Side-chain recognition at the surface of a Clostridium response regulator

A methionine lay exposed on a helix of the target, a response regulator transcription factor from Clostridium, its nonpolar side chain flanked by acidic neighbors. A 90-residue minibinder was modelled across this surface and varied one mutant at a time. All structures and outcomes described here were computed, with each effect resting on how a model rated the predicted interface rather than on a measurement.

Target sequence: MRILIVEDDEASGMFLQKAFSKYGDCDITVDGMETLEAYLIALQEGMPYDLISLDIMIPKVNGVKVLNSIREMERKKRVKKNQRVKVMVITALSETQFVTDSLTEGYDIYIEKPVYKKDLEIAMKKLGLV

Starting binder sequence: SIVLYREARRLYRTVKELGMNELAIELLEAFLERLKDIRDNPPKARQGSRSKFSRYPIAADNPEELREVAQENIEEVEELLAKAKEEMAQ

Predicted complex (target, then binder):
Amino acid sequence: MRILIVEDDEASGMFLQKAFSKYGDCDITVDGMETLEAYLIALQEGMPYDLISLDIMIPKVNGVKVLNSIREMERKKRVKKNQRVKVMVITALSETQFVTDSLTEGYDIYIEKPVYKKDLEIAMKKLGLV
Amino acid sequence: SIVLYREARRLYRTVKELGMNELAIELLEAFLERLKDIRDNPPKARQGSRSKFSRYPIAADNPEELREVAQENIEEVEELLAKAKEEMAQ
């Protein structure tokens, strides 16, 4: 399993990397441009990500734009809904309404900060990744 | 460096071939912003970033050489961006 962790905060990124490491190989990106680059490179290598863990409040091409762009690329490639990359949105409580209003069907699950290992375990089961 | 520009150009072309011309331009603009930040605030540690995709081979041994390389890449990306925007206007 390949996991892309999108998080610009160093401590949060290290926590998520440690928590996800038991599921597979993790890559970390810190802005929207790097995230789209990582996603596209993985596709070109024939080793696409299975999960993207996305903090939507990242600099440059923001997380909402990143997710919408990935979903549009999948639609143009005729990727079926059950075969699309799983996207877990991680957001602060103050941003929850923004996420639900802006990304209504783009993500597969969301988690409010603070994030605990138990929350990630439950989410991974709900996504069907374990 | 040349590697940085080549990667941005390849990703731009990939997205453009999907018919997502606006996104392709946005990727170039974001890459240009990153190059300008490198020119103006050259990083001190090359492999110390959190991102594995920030494996830019910093081909320069000092800030002045890094600034010059970044500026060359900026100029190349700006030319590509201008051409991309002109094609979109047609």

The methionine was the target's Met33, covered by Ala30 and Phe31 of the binder's second helix. That helix also reached the target's Leu36, Lys65 and Ser69. The binder's first helix ran past the target's Glu37, Leu40 and Gln44 toward Met73, while a binder loop, around positions 50 to 54, met the target strand bearing Asp27 and Ile28. Each mutant was made from, and compared with, the best design so far, called the working design. Changed residues always belong to the binder.

Glu7 to Arg, in the first helix, came out far ahead in the prediction. The glutamate had made no lasting contact, whereas the arginine formed a salt bridge with the target's Glu37. Reversing the charge probably turned an unfavorable neighbor of this acidic patch into a partner. The mutant became the working design.

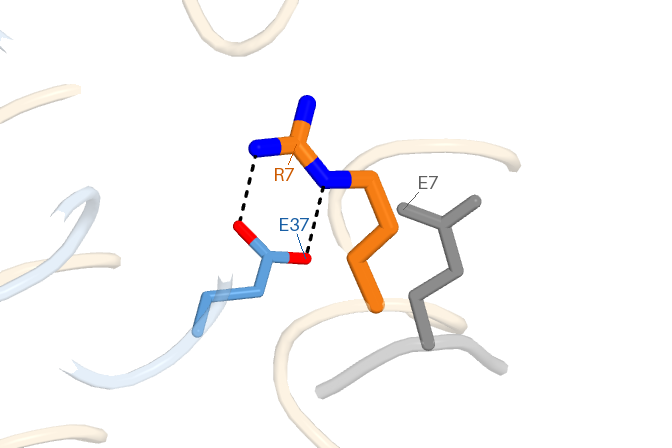
Glu7 to Arg beside the target's Glu37, with the old side chain in gray, the new one in orange and target residues in blue. In every panel, a dashed line is a polar contact in that particular model; the text counts only contacts that most of the models share.

Glu26 to Leu, in the second helix, was predicted to be severely damaging. Glu26 had rested against the target's Val61 and paired with its Lys65. Leucine touched both but could not form the salt bridge, which suggested that charge mattered more here than nonpolar contact. Glu26 stayed.

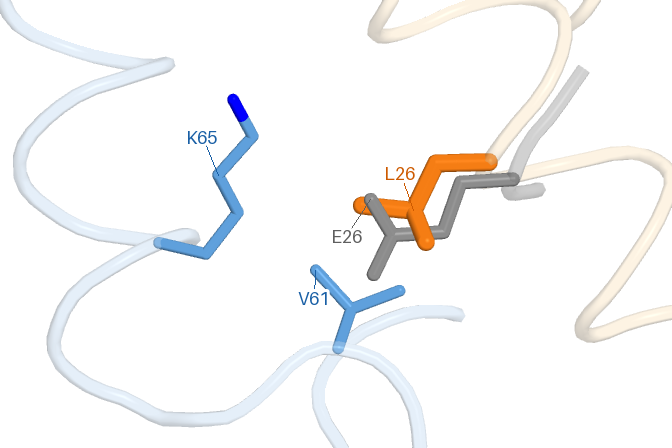
Glu26 to Leu with the target's Val61 and Lys65.

Leu18 to Pro, at the end of the first helix, fell far behind in the prediction. The leucine had lain against the target's Met73 and Lys77, its backbone hydrogen-bonded to Lys76. With proline, the model could not place the binder reliably. Proline lacks an amide hydrogen and may have distorted the helix end. The change was discarded.

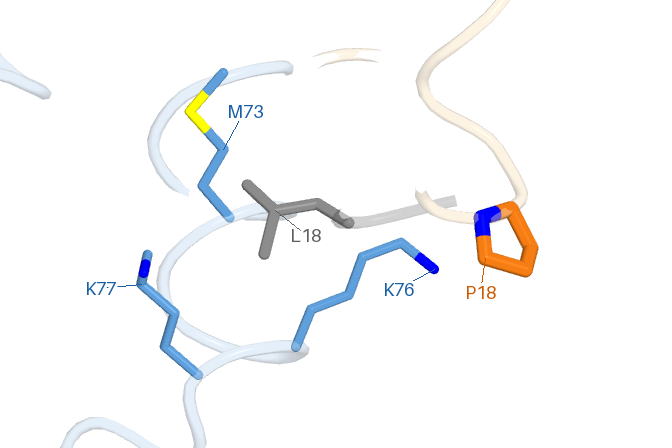
Leu18 to Pro, laid onto the earlier design's pose, with the target's Met73, Lys76 and Lys77.

Glu17 to Asp, Leu18 to Tyr, Asp37 to Glu and Lys52 to Val together came out ahead in the prediction. Tyr18 preserved the leucine's contacts and extended to the target's Leu40. In the second helix, the binder's longer Glu37 reached the target's Lys60 to form a salt bridge. In the loop, Val52 gave up the lysine's salt bridge with the target's Asp27 but escaped a like charge at its Arg2; it leaned on Asp27 and made a backbone-to-backbone hydrogen bond with Ile28. Position 17 remained out of contact. No single change could be credited, and all four entered the working design.

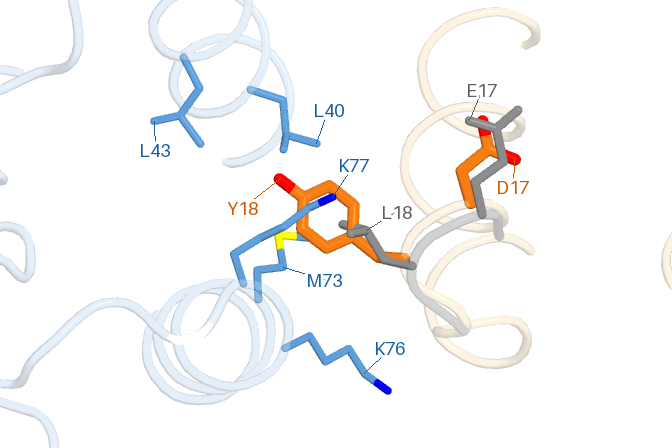
Leu18 to Tyr and Glu17 to Asp, with the target's Leu40, Met73, Lys76 and Lys77.

The combination of Thr14 to Ser, Tyr18 to Ala and Glu76 to Leu was predicted to be tolerated, with no net gain. In the first helix, Ser14 kept the hydrogen bond to the target's Gln44, and Ala18 still touched Met73 and bonded to Lys76 through its backbone, although both lost Leu40. Position 76, in the third helix, made no contact either way. The tyrosine ring thus seemed dispensable in this setting. None of the changes was kept.

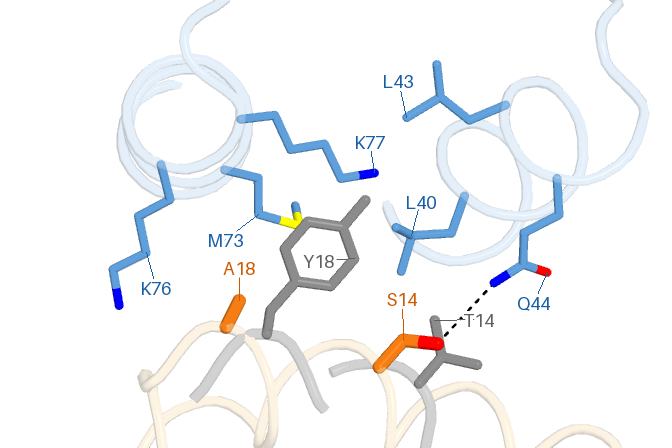
Tyr18 to Ala and Thr14 to Ser, with the target's Leu40, Gln44, Met73 and Lys77.

Arg34 to Lys, in the second helix, was predicted to be advantageous. Both residues bridged to the target's Asp31 and Glu34 and touched Met33, but the arginine had also brought its charge close to the target's Lys60. The smaller lysine apparently served the acids with less repulsion. Elsewhere, the binder's Arg10 gained a hydrogen bond to the target's Gln44. Lys34 joined the working design.

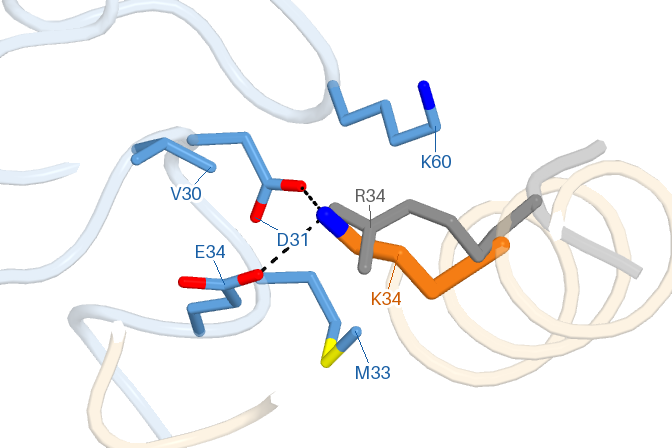
Arg34 to Lys among the target's Asp31, Met33, Glu34 and Lys60.

With Leu23 to Tyr, early in the second helix, the design came out far behind in the prediction. Leu23 had nestled against the target's Leu36, and the mutant yielded no dependable binding arrangement. The large, polar-tipped ring may not have fitted a space suited to leucine, which was retained.

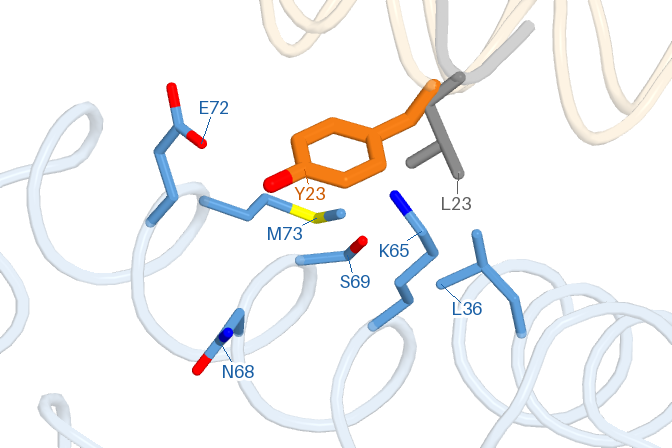
Leu23 to Tyr near the target's Leu36, Lys65, Ser69 and Met73.

Arg10 to Thr, in the first helix, was predicted to be neutral. The short threonine lost the hydrogen bond to the target's Gln44 at no evident cost, perhaps because water readily replaces such bonds at the edge of an interface. The working design kept Arg10.

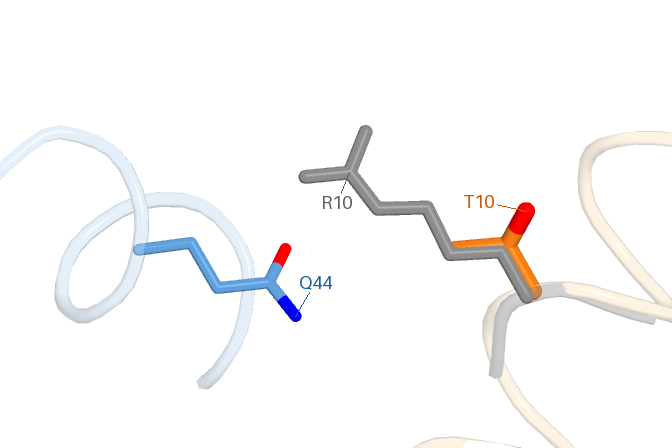
Arg10 to Thr with the target's Gln44.

Lys44 to Pro came out level in the prediction. Neither residue at this loop position held any steady contact with the target, and the loop evidently accommodated proline's rigid backbone. The change was not adopted.

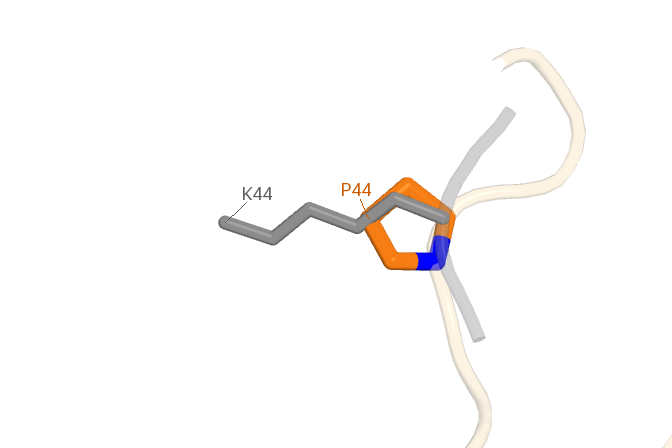
Lys44 to Pro, with no target residue close enough to be drawn.

Met20 to Leu, in the turn between the first two helices, was predicted to be tolerated without benefit. Leucine maintained the methionine's contacts with the target's Glu72 and Met73 and let go of Ser69. One nonpolar side chain seemed about as good as the other, and Met20 remained.

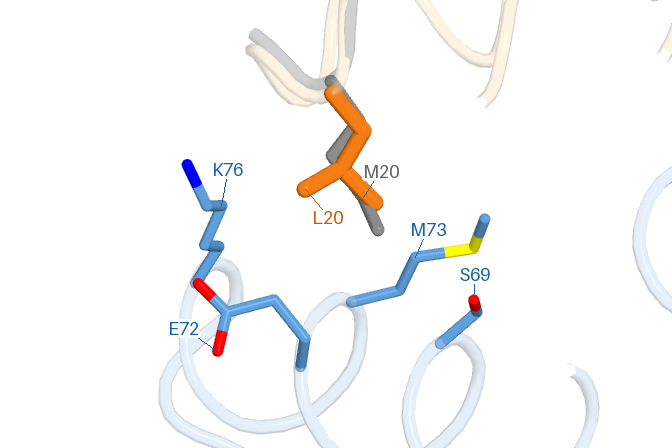
Met20 to Leu with the target's Ser69, Glu72 and Met73.

Glu26 to Arg, Glu33 to Met, Ser51 to Val and Val52 to Ala were jointly predicted to be very damaging. The binder shifted on the target. Arg26 lost the salt bridge to the target's Lys65, Met33 of the binder's second helix left the target's Lys60, and Val51 could not reproduce the serine's hydrogen bond to the target's Glu34. Ala52 no longer held the strand at Asp27 and Ile28. The loss at position 26 echoed the leucine mutant, though the blame could not be apportioned. The set was dropped.

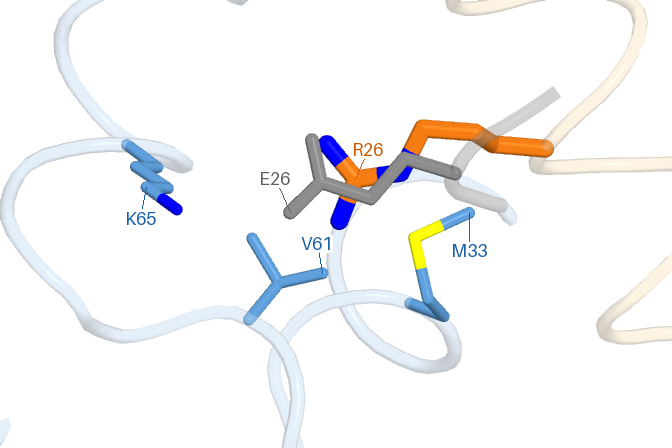
Glu26 to Arg with the target's Met33, Val61 and Lys65.

A mutant carrying Val15 to Ile, Leu27 to Trp, Glu33 to Gln and Arg50 to Gln came out behind in the prediction. In the first helix, Ile15 added the target's Leu40 to its contact with Met73. In the second, Trp27 stayed on the target's Met33 and Leu36, reached Glu37 and hydrogen-bonded to the Met33 backbone, while Gln33 lost touch with Lys60. Gln50 took over the strand contacts at Asp27 and Ile28 from the binder's Val52. These contacts did not clearly explain the setback, and the working design stood.

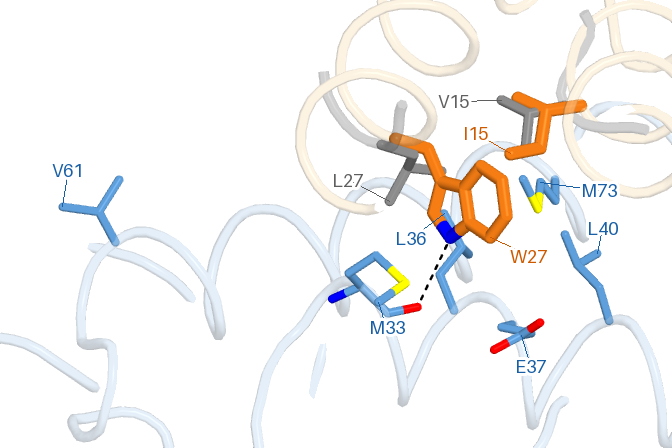
Leu27 to Trp and Val15 to Ile, with the target's Met33, Leu36, Glu37, Leu40 and Met73.

Leu23 to Glu was predicted to be strongly damaging. The glutamate abandoned the target's Leu36 and only grazed Ser69, and the binder's Arg10 and Thr14 lost their hydrogen bonds to Gln44. Taken with the tyrosine result, this suggested a need for a nonpolar side chain of moderate size. Leu23 was kept.

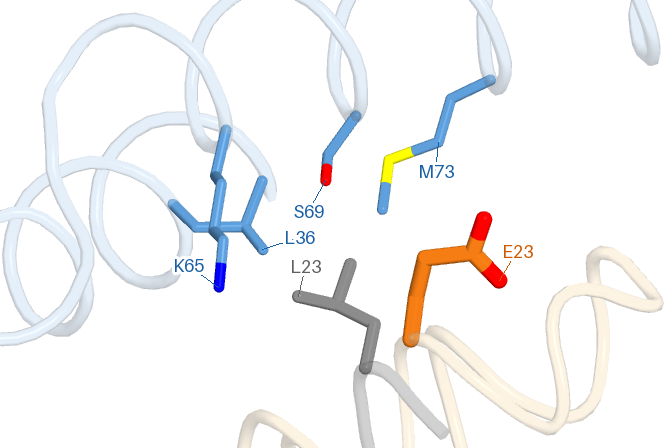
Leu23 to Glu near the target's Leu36, Lys65, Ser69 and Met73.

Arg7 to Met, Leu11 to Tyr, Phe31 to Leu and Phe53 to Tyr together landed far behind in the prediction. The model found no convincing placement for this mutant. Arg7 had paired with the target's Glu37, and the other three residues had all bordered its Met33. Losing the charge, reshaping the methionine's surroundings, or both could have been responsible. Nothing was carried forward.

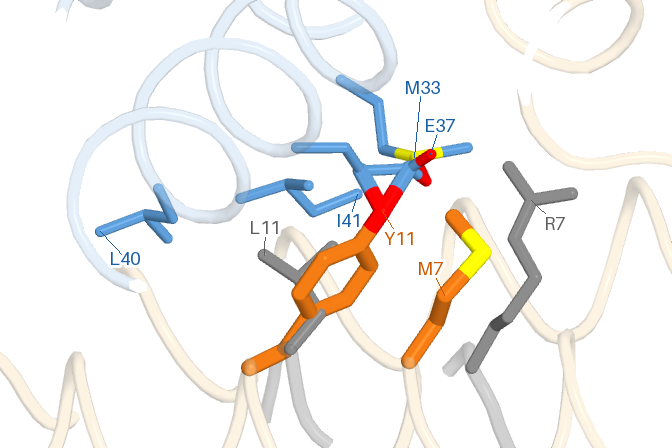
Leu11 to Tyr and Arg7 to Met, with the target's Met33, Glu37, Leu40 and Ile41.

Phe53 to Trp, in the loop, was predicted to make little difference. The larger ring lay against the target's Met33 and Glu34 just as phenylalanine had, so there appeared to be room for extra bulk but no reward for it. The working design was unchanged.

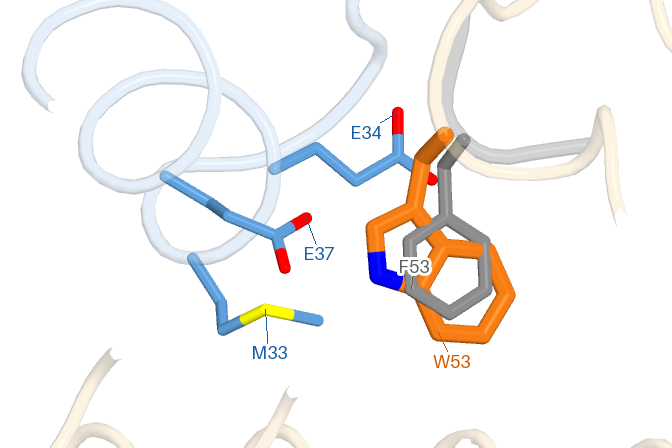
Phe53 to Trp with the target's Met33, Glu34 and Glu37.

Combining Arg7 to Asn, Arg10 to His, Tyr18 to Ala and Gly19 to Arg was predicted to be highly damaging. Asn7 scarcely reached the target's Glu37. His10 still hydrogen-bonded to Gln44, Ala18 retained only Met73, and the backbone of Arg19, just past the first helix, took up the bond to Lys76. Since changes at positions 10 and 18 had been tolerated before, the missing salt bridge was a likely cause, although replacing the flexible glycine could also have hurt. The mutant was set aside.

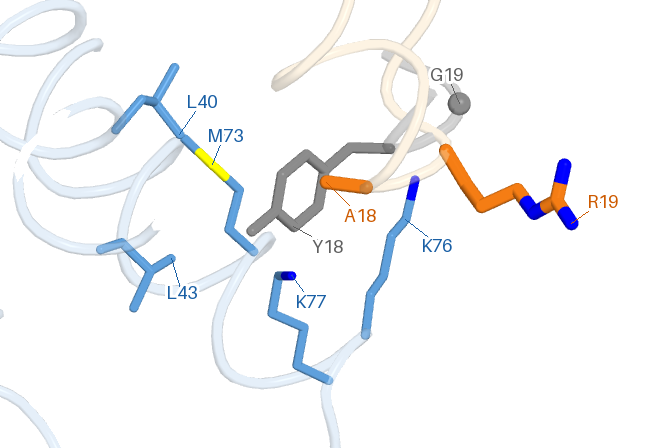
Tyr18 to Ala and Gly19 to Arg, with the target's Leu40, Met73, Lys76 and Lys77.

Val15 to Lys finished far behind in the prediction. The valine had touched the target's Met73, and with lysine the complex could not be modelled with confidence. A charge was probably unwelcome beside the nonpolar Leu40 and Met73 of the target. Val15 stayed in place.

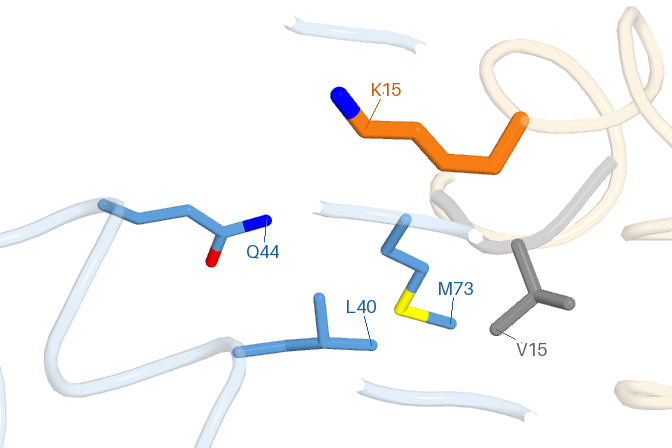
Val15 to Lys, laid onto the earlier design's pose, with the target's Leu40, Gln44 and Met73.

Met20 to Gln, Phe53 to Ile and Arg55 to Trp were together predicted to be advantageous. Gln20 gave up the target's Met73 but hydrogen-bonded to both the side chain and the backbone of Ser69, which neither methionine nor leucine had done. In the loop, Ile53 left the target's Met33 and settled against its Glu34, Glu37 and Ala38. Trp55, replacing an arginine that had only brushed Asp27, covered Met33 and hydrogen-bonded to Glu34, a dual role suited to the indole ring. The separate contributions remained unknown, and all three changes passed into the working design.

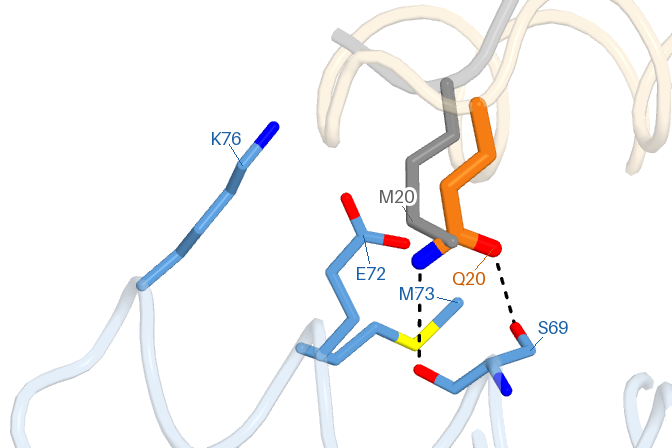
Met20 to Gln with the target's Ser69, Glu72 and Met73.

Arg7 to Phe came out far behind in the prediction. The ring made only glancing contact with the target's Glu37, and salt bridges regained by the binder's Lys34 did not compensate. This single change supported the inference that position 7 needed its positive charge, and Arg7 was retained.

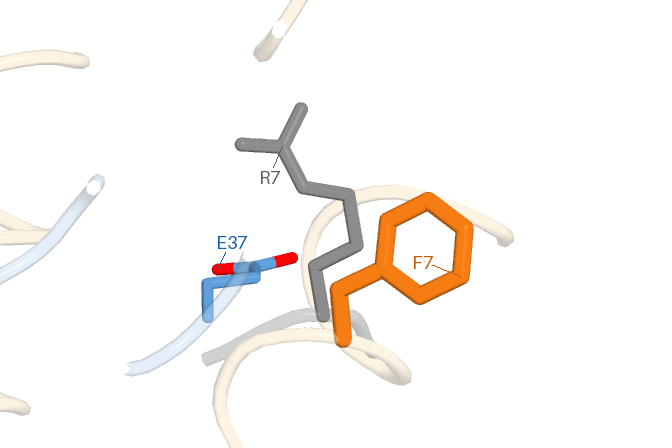
Arg7 to Phe beside the target's Glu37.

The best design overall was therefore the working design that had acquired Gln20, Ile53 and Trp55, along with the earlier Arg7, Asp17, Tyr18, Lys34, Glu37 and Val52. It came out far ahead of the starting binder in the prediction, with a confidently modelled interface.

Final binder sequence: SIVLYRRARRLYRTVKDYGQNELAIELLEAFLEKLKEIRDNPPKARQGSRSVISWYPIAADNPEELREVAQENIEEVEELLAKAKEEMAQ

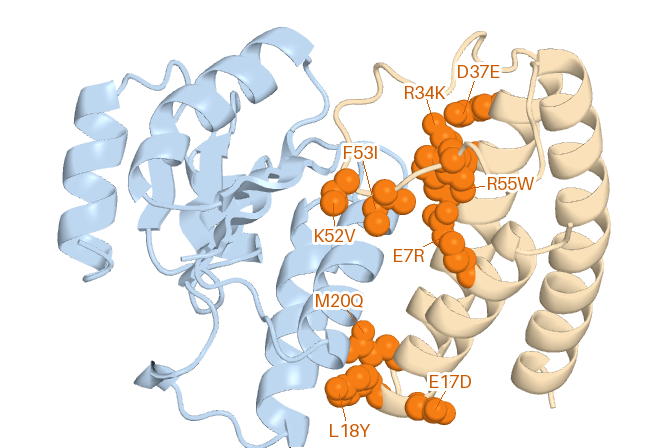
The whole final complex, with the target in pale blue, the binder in pale orange and side chains that differ from the start as orange spheres.

For this target, the predictions favored matched charges around a nonpolar center. The clearest preferences were for the binder's Arg7 opposite the target's Glu37 and its Glu26 opposite Lys65. Lysine was preferred to arginine at binder position 34, although its salt bridges did not persist in the final model. The target's Met33 was covered by the binder's Leu27, Ala30, Phe31, Lys34 and Trp55, and positions 15 and 23 appeared to suit modest nonpolar side chains. The binder's Gln20 at Ser69, Glu37 at Lys60, Val52 along the strand, Ile53 and Trp55 all belonged to favorable combinations, without individual proof. Positions 10 and 44 accepted substitution, as did 14 and 18 when shortened together. The predictions argued against removing the charge at 7 or 26, introducing charge at 15 or 23, placing tyrosine at 23, and putting proline at the helix end at 18.